# Fitting a nanobody to an acidic helical surface

How does a binder hold a surface crowded with carboxylates? Covering them costs them their water, which must be repaid with hydrogen bonds or opposite charges. That is the problem posed by this site on a DUF3791 domain-containing protein from Bacteroidales, whose helices present glutamates and aspartates among aromatic, amide and a few basic side chains.

Target sequence: MDKYQTDTYKKIHFAVMAIEASARKAHLSGKEMHDRLKRQDLIHKRLFRYYEQLHTQSLEWVTDDTIETLHNWEQEEKESKVC

Starting nanobody: EVQLVESGGGVVQPGGSLRLSCAASGFTISRYSMSWVRQAPGKGPEWVSSIFVVTGTTYYADSVKGRFTISRDNSKNTLYLQMNSLRPEDTALYYCAREFHGPPPFPAKSSQGTLVTVSS

Modelled complex:
């Protein structure tokens, strides 16, 4: 009965940990990092959608993955506007 | 417009070395994190290595650490994978990808890749 709610809480906890670690490494506030990730929908499209694959990795790996994915998606957005 | 063309694969004996190349066009390779992914016959894709832009860090799957080296030459807009001490289990189709994806899910394969066969 509670498996769905438990899975949702696990995904949220994972995302909070990834956001905070990524903010710390990127020298951003948690709010700034969260806002940039939300604007790209990275929390849902990557951290939640692929939770089963990502949560088994080290926090260091997930942190770097989050930062670099955000950079690539922001860079791709900038370059696609030129068309 | 965005194209990635891999080369440098071939047949080598165990313990041998190969250097794979991934020539990029339609974007500037230095502005994006880049990765190598491989797919062995009858298996799903496996992430091999990534080179990051923001941190400048390189990462490797445990199975290749100490044997493979990812690098790039920005003047040639080309990504490289130096593979040393090759093993039969390294036999796979290797391809590069612009986005960093680490463990599954992997980027959609956008190119033919280059085949590496390690056998005695």
């Amino acid at each position: 009965m509670d498996k769905y709610q438990t899975d949702t809480y696990k995904k949220i906890h994972f995302a909070v940990m990834a956001i905070e670690a990524s903010a710390r490494k990127a020298h951003l506030s948690g709010k700034e990092m969260h806002d940039r990730l939300k604007r790209q929908d990275l929390i849902h499209k990557r951290l939640f959608r692929y939770y089963e694959q990502l949560h088994t990795q080290s926090l260091e790996w997930v942190t770097d993955d989050t930062i670099e994915t955000l950079h690539n998606w922001e860079q791709e957005e900038k370059e696609s506007k030129v068309c | 417009e965005v194209q990635l063309v891999e080369s440098g694969g071939g047949v080598v004996q165990p313990g041998g070395s190969l250097r794979l190349s991934c020539a990029a066009s339609g974007f500037t390779i230095s502005r994006y994190s880049m990765s190598w992914v491989r797919q062995a016959p009858g298996k799903g894709p496996e992430w091999v290595s990534s080179i990051f832009v923001v941190t400048g860090t390189t990462y490797y799957a445990d199975s290749v650490k100490g044997r493979f080296t990812i690098s790039r030459d920005n003047s040639k807009n080309t990504l490289y994978l130096q593979m040393n001490s090759l093993r039969p289990e390294d036999t796979a189709l290797y391809y590069c990808a612009r986005e960093f994806h680490g463990p599954p899910p992997f980027p959609a394969k956008s190119s033919q890749g280059t085949l590496v066969t390690v056998s005695s």

All structures and effects on binding here are computed rather than measured, so they may be mistaken. Numbering is sequential along each chain, not by an antibody scheme.

Initially, the binder's first recognition loop, CDR1, lies against target His71, Asn72, Gln75, Glu76 and Glu79. CDR2 gathers around target Glu68, and CDR3 reaches target Arg46, Tyr50, Trp61 and Asp65. Each step mutates the incumbent, the best binder so far.

## Step 1: Arg31Ser + Phe100Ile

Basically, Arg31Ser + Phe100Ile pushes predicted binding neither up nor down. In CDR1, serine gives up the salt bridge to target Glu79 but keeps the backbone hydrogen bond to target His71. In CDR3, position 100 trades packing against target Trp61 and Asp65 for a backbone hydrogen bond to target Arg46. The changes may be individually minor or may cancel, and neither is kept.

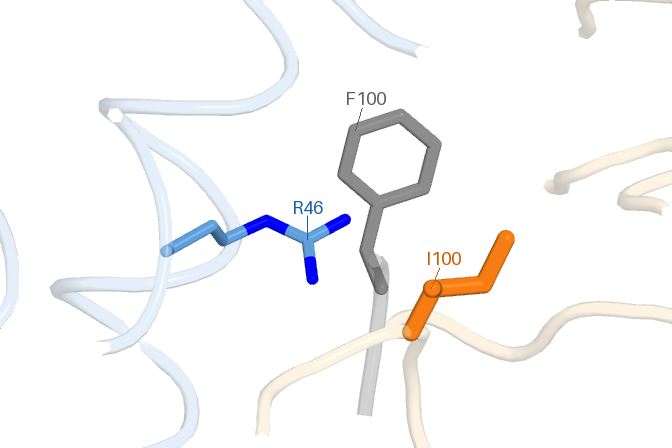
Phe100Ile near target Arg46, with the old binder laid onto the new pose, the old side chain gray, the new one orange and the target blue. Only one of the repeated predictions is pictured each time, with dashes for its possible hydrogen bonds; the description keeps to bonds found in a majority of the models.

## Step 2: Tyr32Asn + Ser33Asp + Phe52Gly + Thr55Phe

Tyr32Asn + Ser33Asp + Phe52Gly + Thr55Phe: a worse binder, by prediction. The variant cannot be placed reliably, so we can reason only from the old contacts. Binder Ser33 and Thr55 both hydrogen-bond to target Glu68, while the rings of binder Tyr32 and Phe52 rest on the helix. Removing both rings and both of those hydroxyls, and putting an acid near that glutamate, could each hurt. The set is dropped.

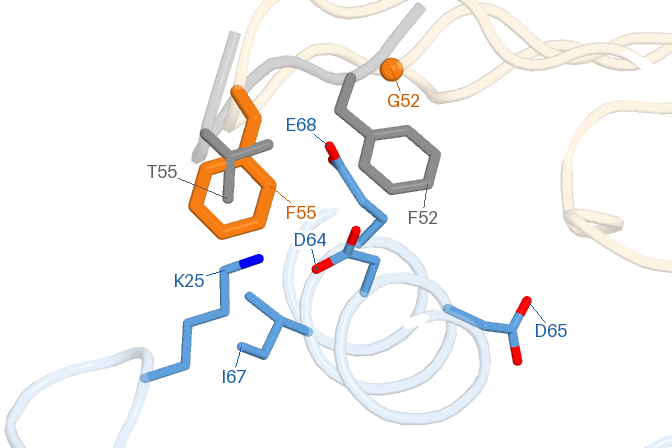
Thr55Phe and Phe52Gly, with target Lys25, Asp64, Asp65, Ile67 and Glu68.

## Step 3: Phe52Asn + Tyr59Leu

With Phe52Asn + Tyr59Leu, the binder's modelled hold on the target loosens. In the incumbent, Phe52 covers target Asp64 and Glu68, and Tyr59, on the strand leaving CDR2, touches and hydrogen-bonds to the same aspartate. Asparagine offers less surface and a leucine side chain cannot hydrogen-bond, which may explain the loss, though the new geometry is uncertain. The incumbent stays.

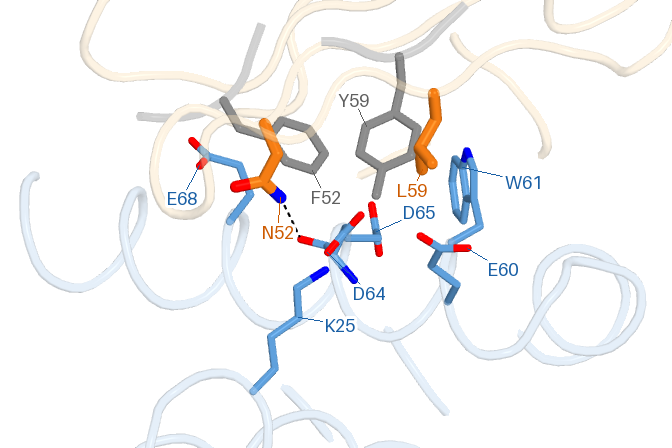
Phe52Asn and Tyr59Leu, with target residues including Trp61, Asp64 and Glu68.

## Step 4: Arg31Leu + Tyr32His + Phe52His + His101Trp

As a variant of the incumbent, Arg31Leu + Tyr32His + Phe52His + His101Trp is predicted to bind more weakly. It removes the arginine paired with target Glu79, shrinks two packing rings, and enlarges a CDR3 residue that makes a backbone hydrogen bond to target Arg46. No trustworthy complex emerges to apportion the blame, and nothing is carried forward.

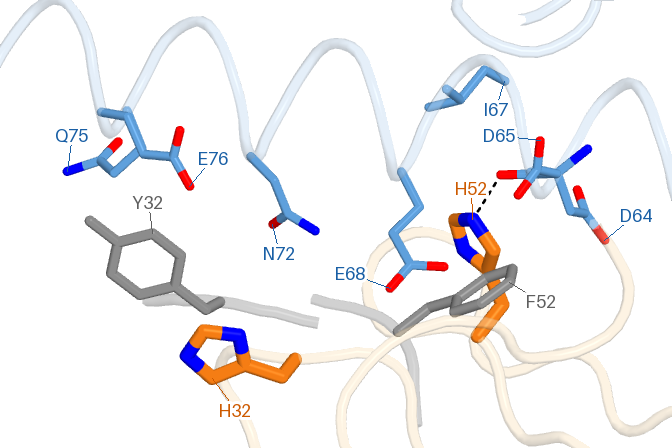
Phe52His and Tyr32His, with target residues including Asp64, Glu68, Asn72 and Gln75.

## Step 5: Tyr32His + Phe52His

Grafting Tyr32His + Phe52His onto the incumbent loosens its computed grip. These two mutations therefore suffice for a loss without the others of step 4. The pose is again uncertain, but the smaller, more polar imidazoles plausibly cover the target less well between Asp64 and Glu79. Both original rings stay.

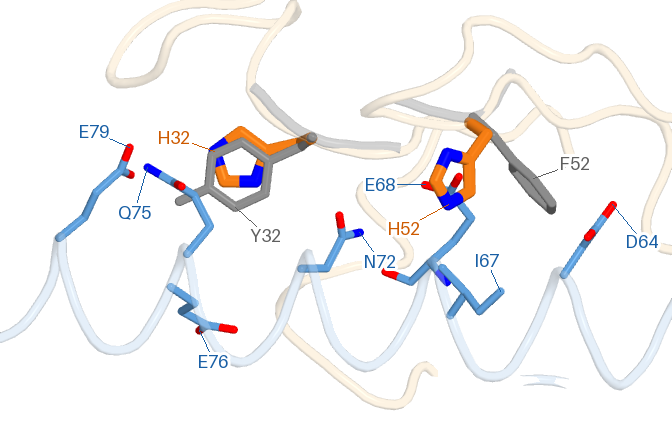
Phe52His and Tyr32His laid onto the earlier design's pose, with target residues including Asp64, Glu68, Asn72 and Glu79.

## Step 6: Tyr32Phe + Tyr59Arg

Basically, Tyr32Phe + Tyr59Arg pushes predicted binding upward. Phenylalanine loses the hydrogen bond to target Glu79 but still lies against target Asn72, Gln75, Glu76 and Glu79. Arginine turns the hydrogen bond with target Asp64 into a salt bridge and leans on target Trp61, although it approaches the positive target Lys25. The salt bridge is a plausible source of the gain, but neither mutation is tested alone. This variant becomes the incumbent.

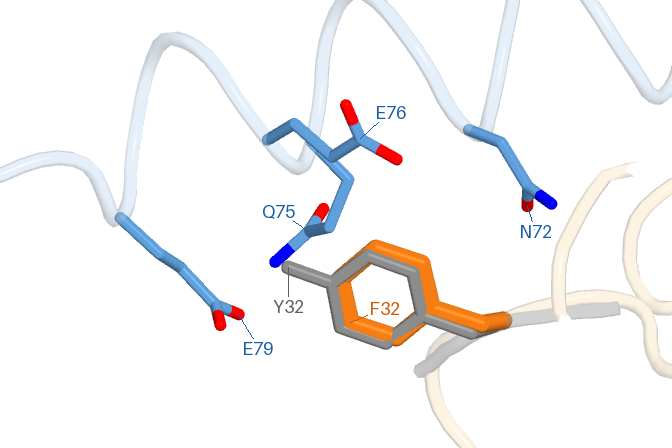
Tyr32Phe, with target Asn72, Gln75, Glu76 and Glu79.

## Step 7: Thr55Gly + His101Tyr

Thr55Gly + His101Tyr: a far worse binder in the prediction. In the new incumbent, Thr55 touches target Lys25 and bonds to target Glu68 through both backbone and side chain, while binder His101 hydrogen-bonds to target Asp65 and Thr69. Glycine deletes the hydroxyl and may slacken CDR2, and tyrosine may not fit where histidine sits. The variant has no dependable pose to confirm either idea and is discarded.

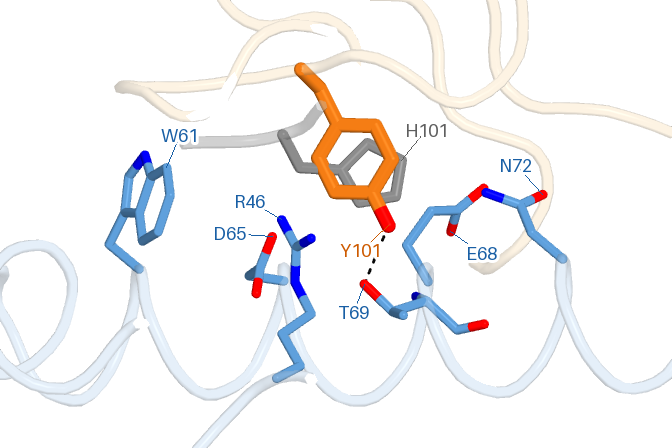
His101Tyr, with target residues including Arg46, Asp65, Glu68 and Thr69.

## Step 8: Arg31Thr

With Arg31Thr, the binder's expected hold is essentially unchanged. The salt bridge to target Glu79 and the contact with target Gln75 disappear, while the backbone bond to target His71 survives. The arginine side chain apparently brings little net benefit, however attractive its salt bridge looks. The incumbent stands.

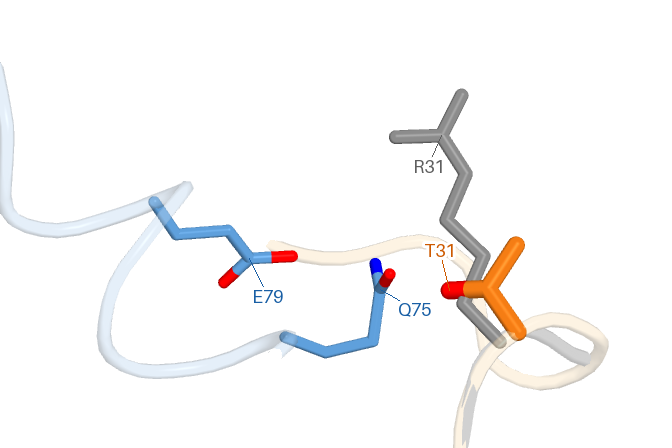
Arg31Thr, with target Gln75 and Glu79.

## Step 9: Ser33Thr + Phe52Arg + Val54Ala + Pro103Thr

As a variant of the incumbent, Ser33Thr + Phe52Arg + Val54Ala + Pro103Thr is a far weaker predicted binder. Alanine trims a valine that nestles against target Ile67, Glu68 and His71, and arginine replaces the ring over target Asp64 and Glu68. The threonines alter residues that meet target Asn72 and Gln53. With no reliable placement the cause stays open, but added positive charge evidently does not rescue this set, which is rejected.

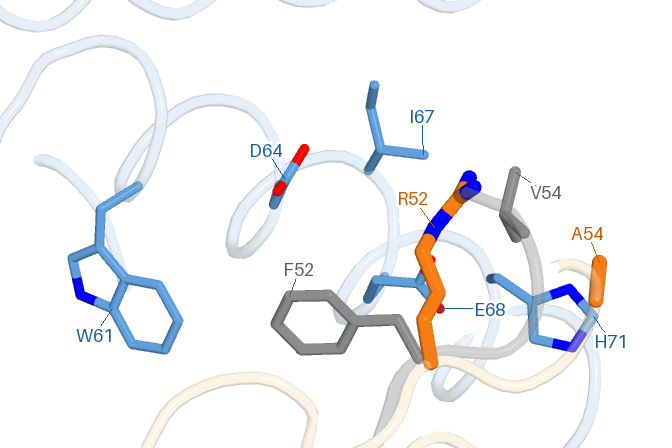
Phe52Arg and Val54Ala laid onto the earlier design's pose, with target Trp61, Asp64, Ile67, Glu68 and His71.

## Step 10: Arg31Glu

Grafting Arg31Glu onto the incumbent improves its modelled grip. Position 31 keeps its backbone bond to target His71 and loses its contacts with target Gln75 and Glu79. Meanwhile binder Arg98, at the base of CDR3, gains a salt bridge to that same Glu79. Removing the arginine cannot be the whole explanation, since threonine does that without benefit, so the new acid may favor this change of partners. Glu31 is carried forward.

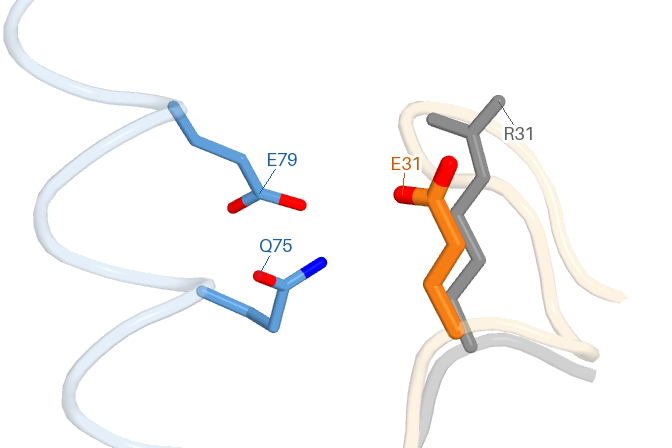
Arg31Glu, with target Gln75 and Glu79.

## Step 11: Phe100Ile

Basically, Phe100Ile leaves predicted binding about where it is. In this incumbent the phenylalanine only grazes target Arg46, whereas isoleucine settles against target Asp65, Glu68 and Thr69. The extra contact brings no clear gain, perhaps because hydrocarbon laid over polar groups earns little. The mutation is not adopted here.

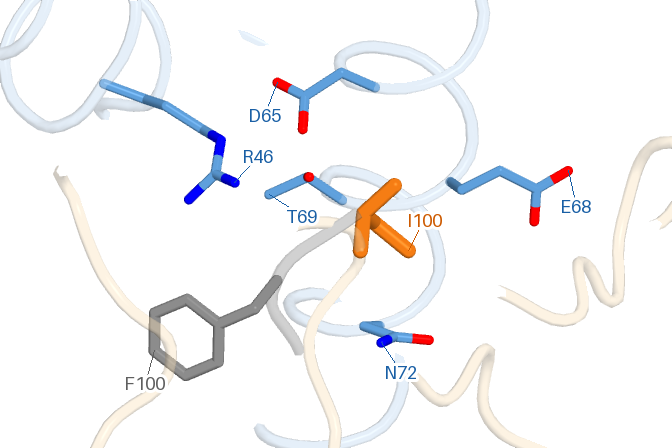
Phe100Ile, with target Arg46, Asp65, Glu68, Thr69 and Asn72.

## Step 12: Gly102Pro

Gly102Pro: a worse binder, as computed. This CDR3 glycine has no persistent target contact, and proline merely brushes target Tyr50 and Gln53. Those contacts do not explain the loss, though proline's restricted backbone might suit the surrounding loop sequence poorly. The incumbent is retained.

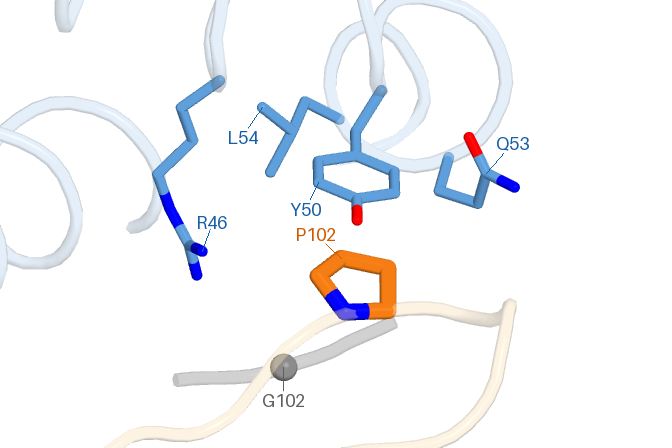
Gly102Pro, with the old binder laid onto the new pose beside target Arg46, Tyr50, Gln53 and Leu54.

## Step 13: Ser33Arg

With Ser33Arg, the binder's predicted hold loosens sharply. Serine hydrogen-bonds to target Glu68 and makes a backbone bond to target Asn72. An arginine might seem a natural partner for the glutamate, yet the variant finds no convincing way to dock. Most likely the space fits a small hydroxyl and cannot house a long charged side chain. Serine stays.

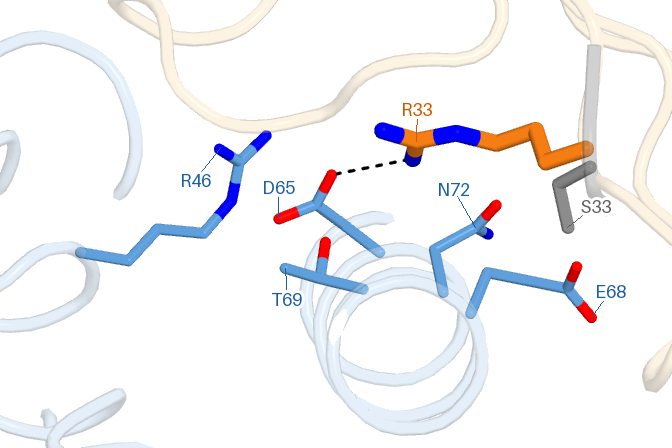
Ser33Arg, with target Arg46, Asp65, Glu68, Thr69 and Asn72.

## Step 14: Pro104His

As a variant of the incumbent, Pro104His is predicted to bind about equally well. This CDR3 position moves from target Gln53 to target Tyr50, and binder Pro103 takes over the glutamine. The loop seems able to redistribute its contacts at little cost or profit, and the incumbent remains.

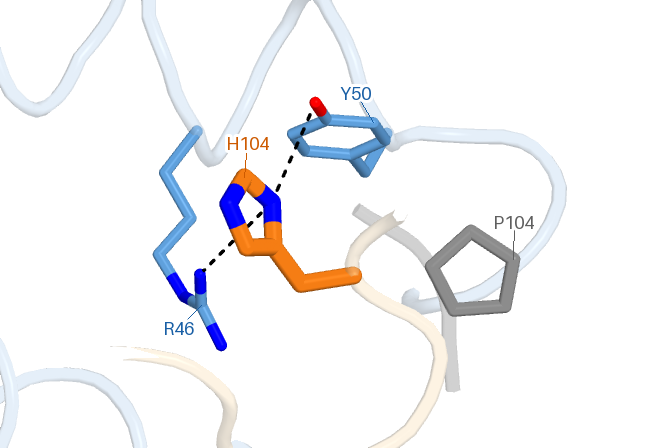
Pro104His, with the old binder laid onto the new pose beside target Arg46 and Tyr50.

## Step 15: Ser33Asn + Val53Ala + Thr55Val + Gly102Ala

Grafting Ser33Asn + Val53Ala + Thr55Val + Gly102Ala onto the incumbent greatly loosens its expected grip. Both hydroxyls that bond to target Glu68 vanish, the valine against target His71 shrinks, and CDR3 loses a flexible glycine. Disrupted bonding around the glutamate is a reasonable suspect, but the pose is unresolved and the mutations cannot be separated. None is kept.

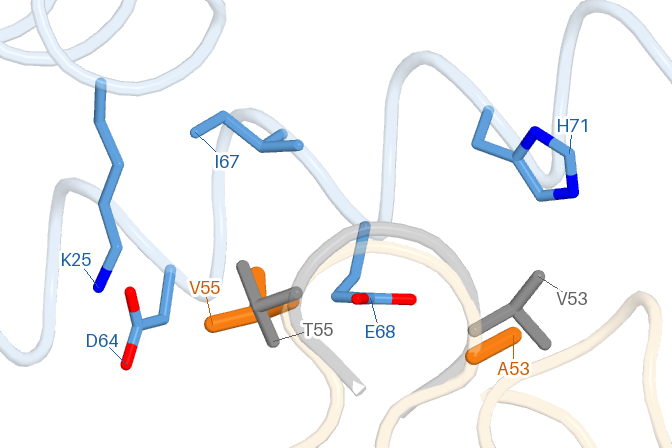
Thr55Val and Val53Ala, with target Lys25, Asp64, Ile67, Glu68 and His71.

## Step 16: Phe100Ile + His101Pro + Gly102Pro + Phe106Leu

Basically, Phe100Ile + His101Pro + Gly102Pro + Phe106Leu pushes computed binding upward. Where phenylalanine only skims target Arg46, binder Ile100 makes a backbone hydrogen bond to it and rests against target Trp61 and Glu68. Binder Pro102 gains packing against target Tyr50. Position 101 still has only glancing contact with target Arg46, and position 106 has no lasting contact before or after.

On the same incumbent, Phe100Ile alone is neutral and Gly102Pro alone is unfavorable, so context appears to matter. Adjacent prolines may set a loop shape that presents both residues well, though no single mutation can take the credit. All four are kept.

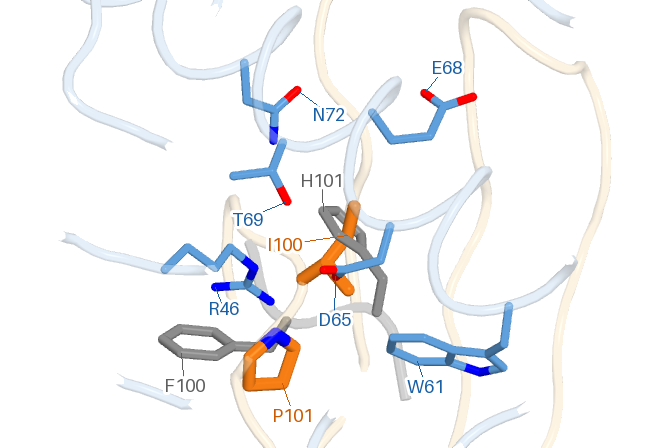
Phe100Ile and His101Pro, with target residues including Arg46, Trp61 and Glu68.

## What this target wants

The best design is that of step 16, carrying Arg31Glu + Tyr32Phe + Tyr59Arg + Phe100Ile + His101Pro + Gly102Pro + Phe106Leu. It is predicted to bind far better than the start, with moderate confidence in the modelled interface.

Final sequence: EVQLVESGGGVVQPGGSLRLSCAASGFTISEFSMSWVRQAPGKGPEWVSSIFVVTGTTRYADSVKGRFTISRDNSKNTLYLQMNSLRPEDTALYYCAREIPPPPPLPAKSSQGTLVTVSS

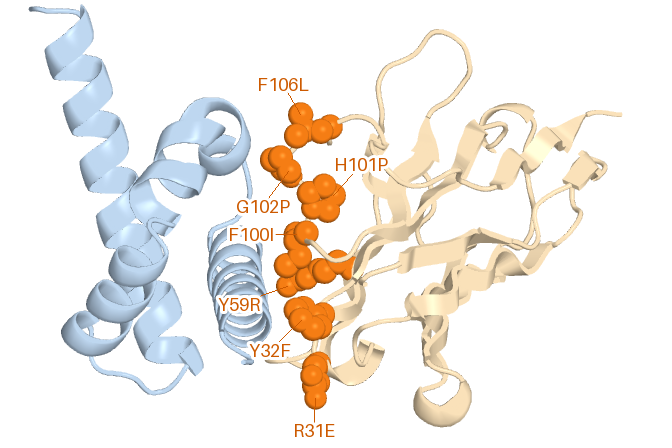
The whole final complex, with the target pale blue, the binder pale orange and the side chains that differ from the start as orange spheres.

The predictions favor a binder that surrounds target Glu68 with neutral hydrogen-bond donors: the small hydroxyls of Ser33 and Thr55, and the backbone of Val53, Val54 and Thr55. Around these they favor packing from the two valines and from phenyl rings at binder positions 32 and 52, although most of this evidence comes from combined mutations.

Charge is favored only in particular places. Binder Arg59 pairs with target Glu60 and Asp64, and binder Arg98 with target Glu79, yet position 31, which bonds through its backbone, does best with glutamate among the residues tried. In CDR3, the predictions favor Ile100, Pro101, Pro102 and Leu106 as a set, with the loop meeting target Arg46, Tyr50, Gln53, Trp61 and Glu68. They argue against arginine at position 33, combinations that strip the central hydroxyls or shrink the rings, proline at 102 on its own, and adding positive charge simply because the target is acidic.